# Nanobody substitutions against Wag31

The target is the cell wall synthesis protein Wag31 from Mycobacteriaceae.

Target sequence: MGDGELTAEDLRNVTFEKPPWGKRGYDEKSVQDFVALAARRLDGRGHLSAEDVRAVRFNKPPFGKRGFDEQQVDALLDDIAAAIADLDA

Starting nanobody, numbered sequentially along the chain: QVQLVESGGSLVQPGGSLRLSCAASGRGLIPRAMGWFRQAPGKEREFVAAISLSGGSTNYADSAKGRFTLSRDNTKNTVYLQMNSLKPDDTAVYYCAANVVRLLVGDPDDYIYWGQGTQVTVSS

This is the structural model for those sequences.
């Protein structure tokens, strides 16, 4: 098993920090829902494509919530898209 | 946080018609496709139909073609399943489902959001 291979288990265990002070990140529930869909795909289920991952957009969190750090989420999405592209290749 | 609420399930005679609706609301990822699955007692959940919310294209299971019509109302975030020529074999709980990508495939693993179901019973 090669290091750096992203797995469904990695996605089920992923956590994100809050954004920097004074900034609002991505809506937590939306990110969690999408990561769960991606985990299904890495388990060989569904049809989510790398293009779909690159196109996803998240809203700002609800009033009073800070959400998940955008840079951390964006970095994971890049890794997910690459992993799915390898599956489709 | 995205909630799907089905309505319209009822008891109906063979040959009758029924219209189901499903309204999407709440916070979260915006659905790009919505569809219907059904589950009869003792059977696995099966695909019925799905519609793209952006382009209006549809996909129907063979069992639904010619009898069921799926449509949408862009202003209400609602889809409708018009079911005509109903048969006892159509008896099932009907579940609305939504995905956040432009897939109309009948694979439940592509659907993130699900309703609680509405019962359709076709009996004399």
């Amino acid at each position: 098993m090669g290091d750096g291979e992203l797995t469904a288990e990695d996605l089920r265990n992923v956590t994100f920090e809050k954004p920097p002070w004074g900034k609002r990140g991505y809506d937590e529930k939306s990110v969690q829902d999408f990561v769960a869909l991606a985990a299904r795909r890495l388990d060989g289920r569904g049809h989510l494509s790398a293009e779909d991952v690159r196109a996803v957009r998240f809203n700002k969190p609800p009033f009073g919530k800070r959400g998940f750090d955008e840079q951390q989420v964006d970095a994971l999405l890049d890794d997910i898209a690459a992993a799915i592209a390898d599956l489709d290749a | 946080q995205v909630q799907l609420v089905e309505s319209g399930g009822s008891l109906v005679q063979p040959g009758g018609s029924l219209r189901l609706s499903c309204a999407a609301s709440g916070r979260g990822l915006i659905p790009r496709a919505m569809g219907w699955f059904r589950q009869a007692p003792g059977k696995e959940r099966e695909f019925v139909a799905a519609i793209s919310l952006s382009g209006g294209s549809t996909n129907y299971a063979d069992s639904a073609k010619g009898r069921f019509t799926l449509s949408r109302d862009n202003t209400k975030n609602t889809v409708y399943l018009q079911m005509n020529s109903l048969k006892p074999d159509d008896t099932a709980v009907y579940y609305c489902a939504a995905n956040v990508v432009r897939l109309l495939v009948g694979d439940p693993d592509d659907y993130i959001y699900w309703g609680q179901g509405t019962q359709v019973t076709v009996s004399s």

All structures and binding effects here are computed rather than measured, and may be mistaken.

## Glutamate in place of both Asp109 and Ile112

The starting nanobody is the first incumbent, the design each mutant is compared with. In its CDR3 loop, Asp109 forms a salt bridge with target Arg45 and a backbone hydrogen bond to target Arg40, while Ile112 rests against target Asp33.

Predicted affinity is far lower, and the mutant has no reliable modelled placement. Glu112 may be repelled by Asp33, though either substitution could be responsible.

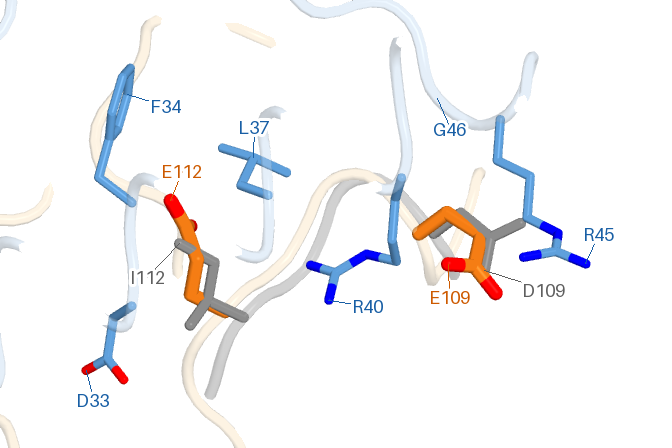
Glutamate in place of Asp109 and Ile112 near target Asp33, Arg40 and Arg45, with old side chains gray, new ones orange and target residues blue. These views use one predicted model apiece and draw its polar contacts as dashes; only those that persist from model to model count as bonds in the text.

## Glycine in place of Arg102, asparagine in place of Tyr111

Both sites are in CDR3. Arg102 pairs with target Glu51, and the backbone of Tyr111 hydrogen-bonds to target Arg40.

By the score, this mutant is far inferior. Its position on the target is uncertain; losing two large side chains may leave the loop too flexible.

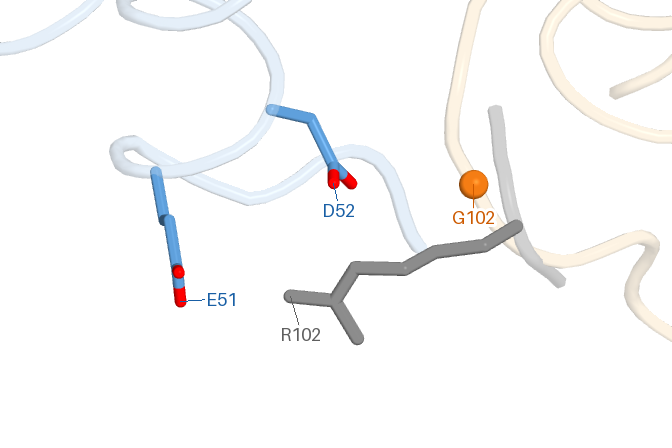
Glycine in place of Arg102, beside target Glu51 and Asp52.

## Tyrosine in place of Leu29, tryptophan in place of Tyr113

Leu29, in CDR1, lies against target Ser30, Phe34 and Phe58. Tyr113, in CDR3, touches and hydrogen-bonds to target Asp33.

The pair gives much lower predicted affinity. No convincing complex emerges, perhaps because one or both larger rings crowd the interface.

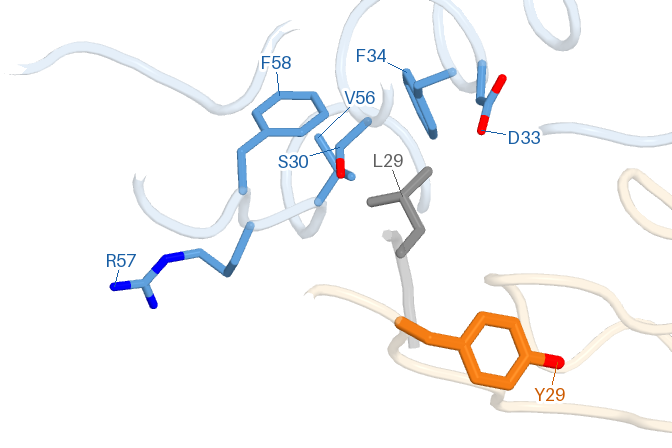
Tyrosine in place of Leu29, overlaid on the incumbent's pose near target Ser30, Phe34 and Phe58.

## Arginine in place of Val101

Val101, in CDR3, contacts target Asp52. With arginine here, the mutant is inferior by the score.

Arg101 makes a salt bridge with Asp52, reaches target His47 and Leu48, and hydrogen-bonds to the His47 backbone. Binder Gly28 gains a backbone hydrogen bond to target Ser30, while binder Leu103 leaves His47. These contacts do not explain the decline, though partly burying a charge may be costly.

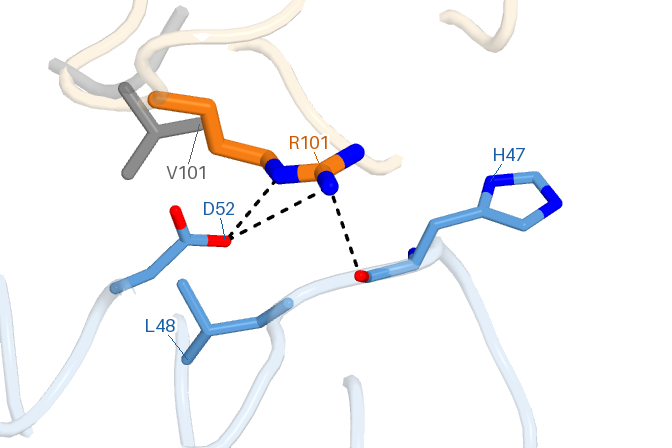
Arginine in place of Val101, with target His47, Leu48 and Asp52.

## Leucine in place of Tyr111, valine in place of Ile112

These CDR3 neighbours meet the same target helix, Tyr111 through its backbone at Arg40 and Ile112 at Asp33.

Predicted affinity falls far below the incumbent's, with no dependable binding geometry. The smaller side chains may support the loop less well, but their effects cannot be separated.

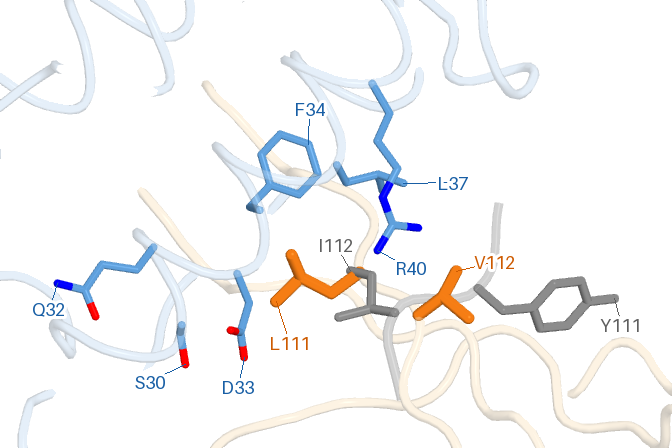
Valine in place of Ile112 and leucine in place of Tyr111, overlaid on the incumbent's pose near target Asp33, Leu37 and Arg40.

## Phenylalanine in place of Arg27, glutamate in place of Ile112

Arg27, in CDR1, only grazes target Lys60, Pro61 and Pro62. Ile112 sits against target Asp33.

The mutant proves far inferior by the score and cannot be placed with confidence. Charge repulsion between Glu112 and Asp33 is again plausible, although Phe27 may contribute.

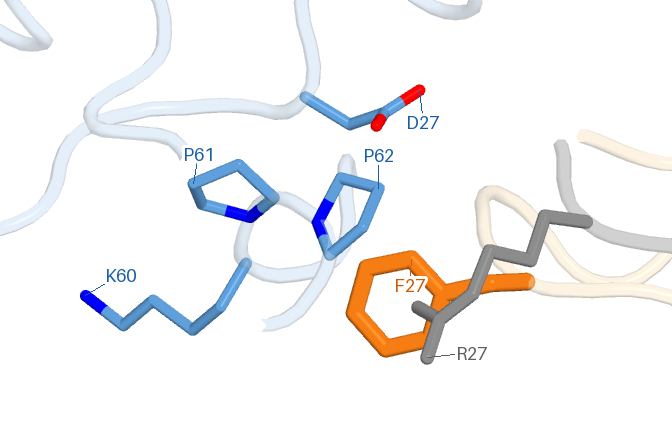
Phenylalanine in place of Arg27, near target Asp27, Lys60, Pro61 and Pro62.

## Glutamate in place of Asp109, phenylalanine in place of Ile112

In the incumbent, Asp109 engages target Arg40 and Arg45, and Ile112 touches target Asp33.

Predicted affinity is much lower, and the modelled arrangement is unreliable. Glutamate keeps the charge but may overshoot the spacing to Arg45, or the ring at 112 may not fit.

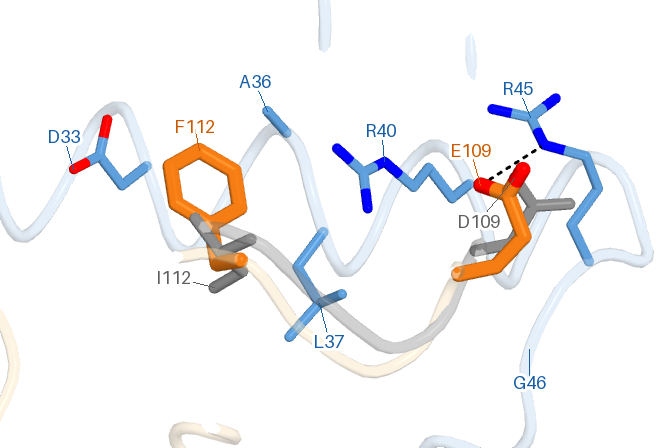
Glutamate in place of Asp109 and phenylalanine in place of Ile112, near target Asp33, Leu37, Arg40 and Arg45.

## Leucine in place of Val101

The short branched side chain of Val101 meets only Asp52 on the target. Leucine gives higher predicted affinity, and this mutant becomes the incumbent.

Leu101 extends to target His47 and Leu48 while keeping Asp52, and binder Arg102 gains a backbone hydrogen bond to Asp52. The binder's Leu103 loses its contact with His47, and its Tyr111 loses the bond to target Arg40. Leucine probably helps by filling this site without bringing in arginine's charge.

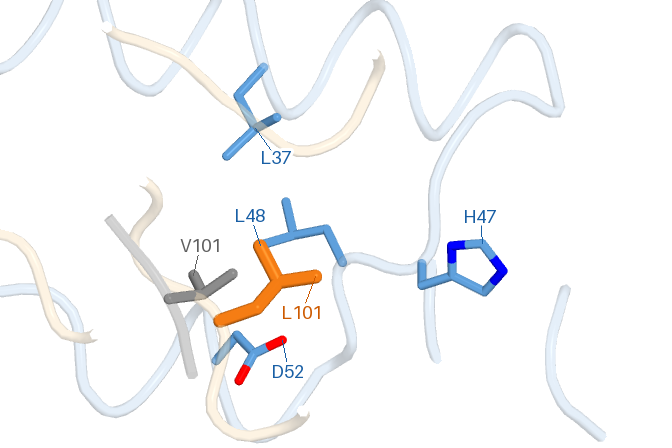
Leucine in place of Val101, with target Leu37, His47, Leu48 and Asp52.

## Asparagine in place of both Arg102 and Asp110

Arg102 has its salt bridge to target Glu51 and backbone bond to target Asp52. Asp110, also in CDR3, lies against target Gly46 and His47, hydrogen-bonding to the histidine's backbone and side chain.

The result is far inferior by the score. Asn110 preserves the aspartate's contacts, but Asn102 has no lasting hold on the target. Binder Tyr111 regains its bond, while binder Gln1, Gly28 and Arg32 let go of target Lys29, Asn59 and Asp52, respectively. This points toward position 102, though the lost charge at 110 could also matter.

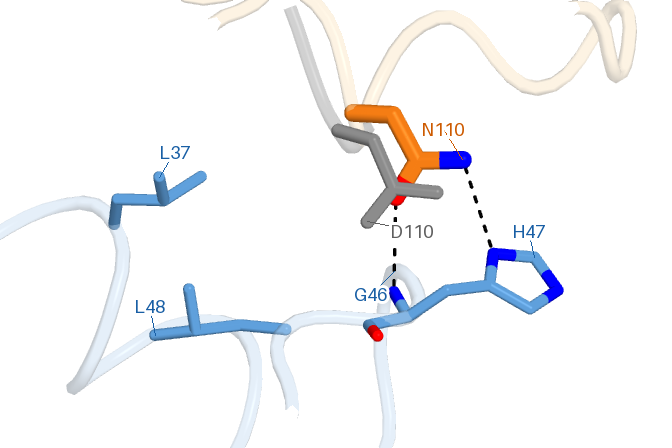
Asparagine in place of Asp110, beside target Gly46, His47 and Leu48.

## Glutamate in place of Asp110

This substitution lengthens the side chain that hydrogen-bonds to target His47 and contacts target Gly46, leaving its charge intact.

That alone makes predicted affinity far lower, and no trustworthy complex is found. Since the similarly sized asparagine kept those contacts, the site probably needs a short side chain.

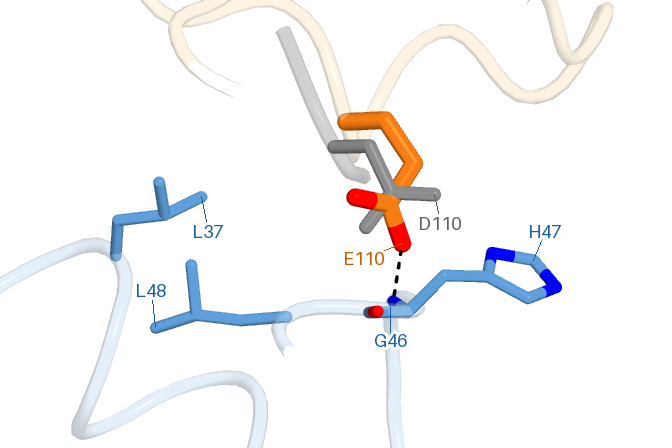
Glutamate in place of Asp110, beside target Gly46, His47 and Leu48.

## Glutamine in place of Leu101

Leu101 nestles against target His47, Leu48 and Asp52. With glutamine, predicted affinity is essentially unchanged, so leucine stays.

Gln101 keeps Leu48 and Asp52 but not His47, and binder Tyr111 recovers its backbone bond to target Arg40. Moderate length and lack of charge seem to matter more here than hydrophobicity.

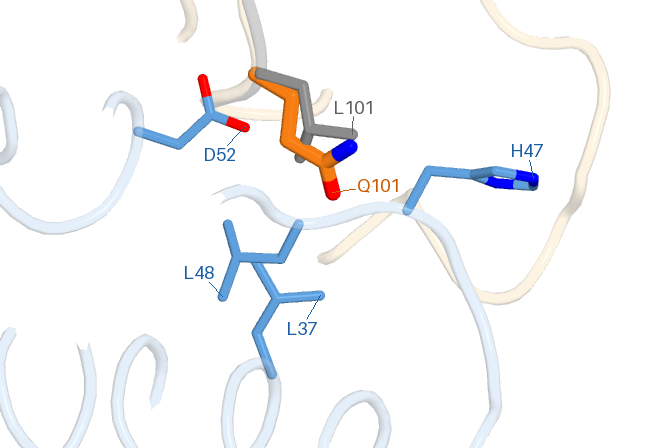
Glutamine in place of Leu101, with target His47, Leu48 and Asp52.

## Lysine in place of Arg32, leucine in place of Arg102

Arg32, in CDR1, forms a salt bridge with target Asp52. Arg102 forms one with target Glu51 and bonds to Asp52 through its backbone.

The mutant is superior by the score, and both substitutions are carried forward. Leu102 lies along Glu51 and Asp52 and keeps the backbone bond, while Lys32 merely brushes target Ala55. Binder Arg27 loses a hydrogen bond to the backbone of target Lys60. Exposed salt bridges often contribute little, so close packing may outweigh them, but neither substitution can be credited alone.

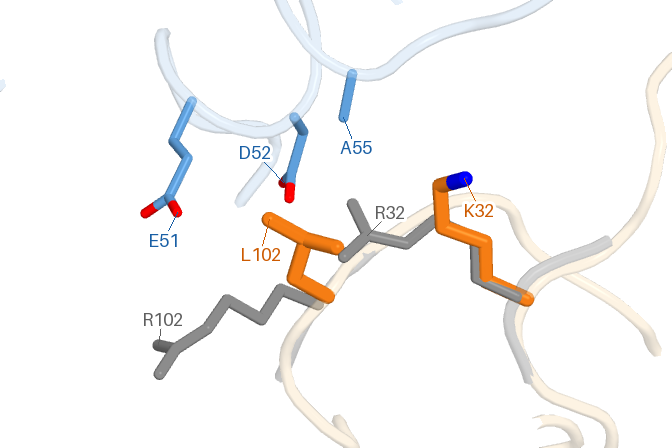
Leucine in place of Arg102 and lysine in place of Arg32, with target Glu51, Asp52 and Ala55.

## Proline in place of Leu102

Leu102 covers target Glu51 and Asp52, with a backbone hydrogen bond to the latter. Predicted affinity is lower with proline.

Pro102 hardly reaches Asp52, and the bond disappears, probably because proline has no backbone NH. Binder Leu103 returns to target His47, but binder Gly28, Val100 and Leu101 lose contacts with target Asn59, Phe34 and His47, respectively, suggesting a shifted fit.

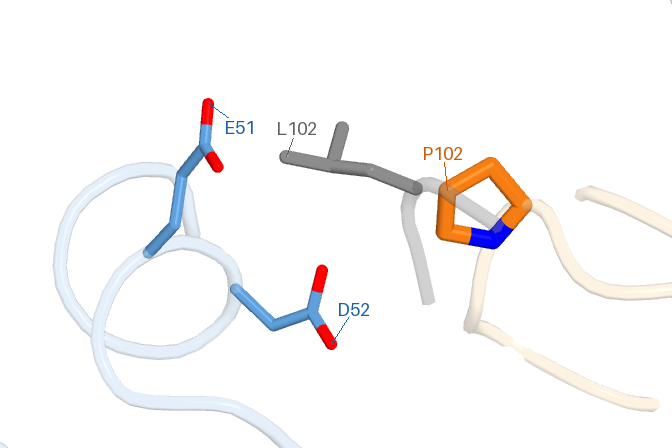
Proline in place of Leu102, beside target Glu51 and Asp52.

## Isoleucine in place of Leu29, glycine in place of Asp107

Leu29 now contacts target Ser30, Asp33, Phe34 and Phe58, with a backbone bond to Ser30. Asp107, in CDR3, leans on target His47.

Together the substitutions are far inferior by the score. Ile29 keeps all of leucine's contacts and binder Arg27 regains its bond to target Lys60, but Gly107 makes no stable contact. Losing Asp107 is the likelier cause, though it is not tested alone.

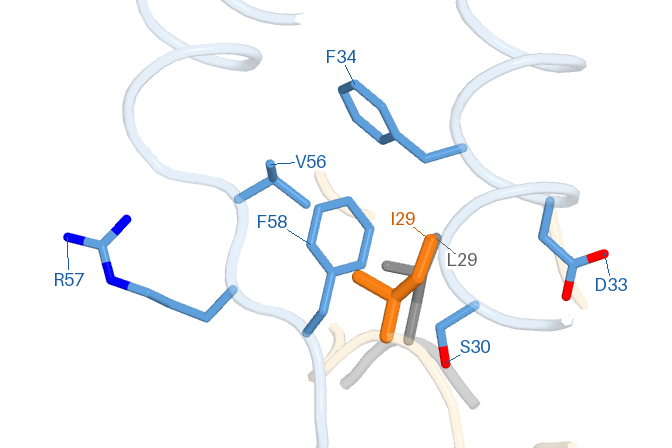
Isoleucine in place of Leu29, among target Ser30, Asp33, Phe34 and Phe58.

## Arginine in place of Ile30, threonine in place of Asn99

Ile30, in CDR1, only skims target Asn59, and Asn99, in CDR3, has no consistent target contact.

Predicted affinity is higher, making this mutant the incumbent. Arg30 is just as marginal at Asn59, Thr99 stays out of steady contact, and binder Gly28 loses its backbone bond to Asn59. The contacts leave the gain unexplained.

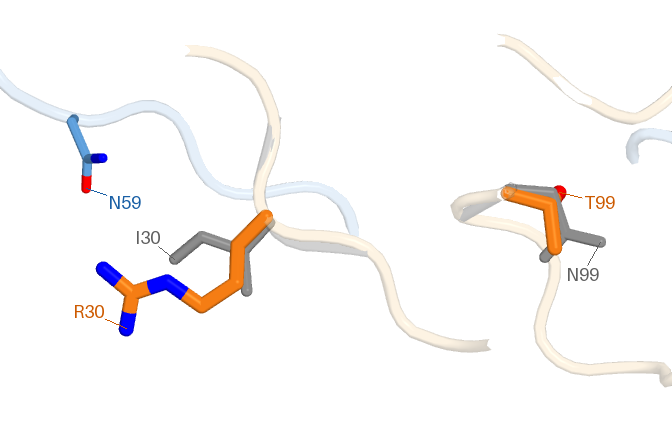
Arginine in place of Ile30 and threonine in place of Asn99, with target Asn59.

## Glycine in place of Leu29, threonine in place of Leu102

Leu29 occupies the target patch formed by Ser30, Asp33, Phe34 and Phe58. Leu102 rests on target Glu51 and Asp52.

This mutant has much lower predicted affinity. Gly29 only grazes target Arg57, and Thr102 keeps just the backbone bond to Asp52. Binder Asp109 gains packing against target Arg40, but binder Arg27, Gly28 and Tyr113 lose interactions with target Pro62, Ser30 and Asp33, respectively. Reduced packing at either or both sites is the likely cost.

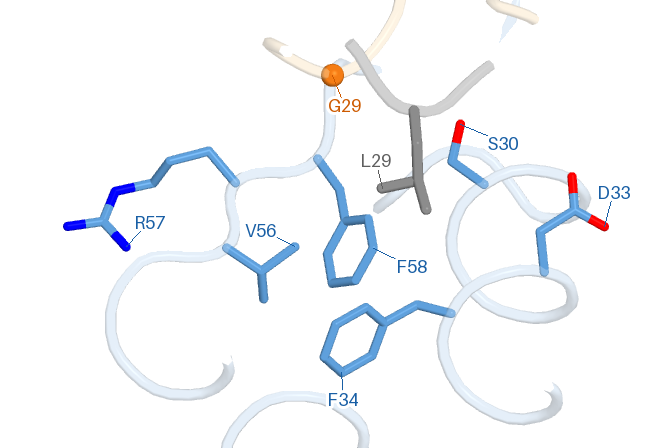
Glycine in place of Leu29, near target Ser30, Phe34, Arg57 and Phe58.

## Tyrosine in place of Gly28, arginine in place of Lys32

In CDR1, Gly28 makes a backbone hydrogen bond to target Ser30, and Lys32 lightly touches target Ala55.

The score rates the mutant inferior to the incumbent. Tyr28 contacts target Asp27, Ser30 and Pro62 but loses the backbone bond, while Arg32 hydrogen-bonds to the Ala55 backbone. Binder Leu29 loses contact with target Asp33. Glycine may allow a loop shape that tyrosine hinders, though Arg32 could share the blame.

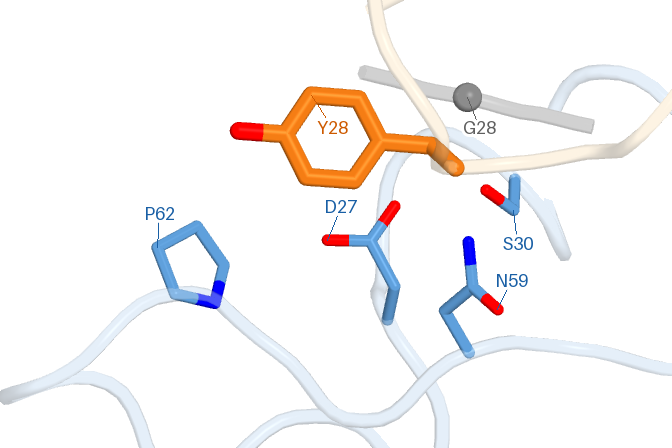
Tyrosine in place of Gly28, with target Asp27, Ser30, Asn59 and Pro62.

## The final design

The best design carries arginine in place of Ile30, lysine in place of Arg32, threonine in place of Asn99, leucine in place of Val101 and leucine in place of Arg102. Its predicted affinity is far higher than the starting nanobody's, and its interface is modelled with confidence.

Final sequence: QVQLVESGGSLVQPGGSLRLSCAASGRGLRPKAMGWFRQAPGKEREFVAAISLSGGSTNYADSAKGRFTLSRDNTKNTVYLQMNSLKPDDTAVYYCAATVLLLLVGDPDDYIYWGQGTQVTVSS

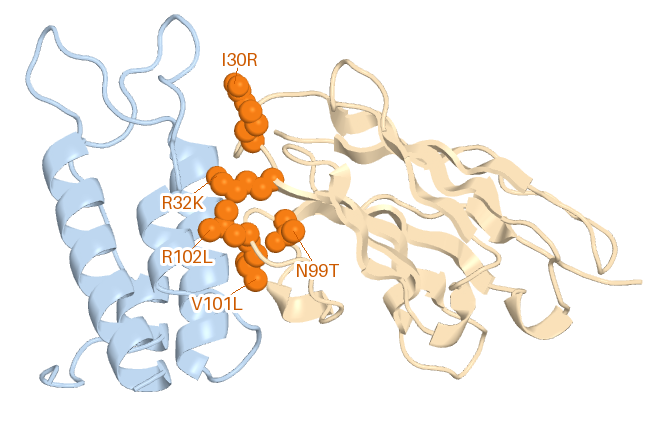
The final complex, with the target pale blue, the binder pale orange and side chains that differ from the start as orange spheres.

## What the predictions favor against Wag31

In CDR3, the predictions favor an uncharged, medium-length side chain at 101, leucine or glutamine, reaching target Leu48 and Asp52. At 102 they favor leucine, combining packing at target Glu51 and Asp52 with a backbone hydrogen bond. The best design also retains Asp107 and Asp110 at target His47, Asp109 at target Arg40 and Arg45, Val100 at target Phe34, Ile112 at target Leu37 and Tyr113 at target Asp33.

In CDR1, it keeps the aliphatic Leu29 against target Phe34 and Phe58, the flexible Gly28 at target Ser30, and Arg27, now paired with target Asp27.

The clearest substitutions to avoid are glutamate at 110, arginine at 101 and proline at 102. Replacing Leu29, Asp109, Tyr111 or Ile112 also looks risky, though that evidence comes only from double mutants. Overall, the predictions favor side chains of the right length and intact backbone hydrogen bonds over extra salt bridges at the target's Glu51 and Asp52.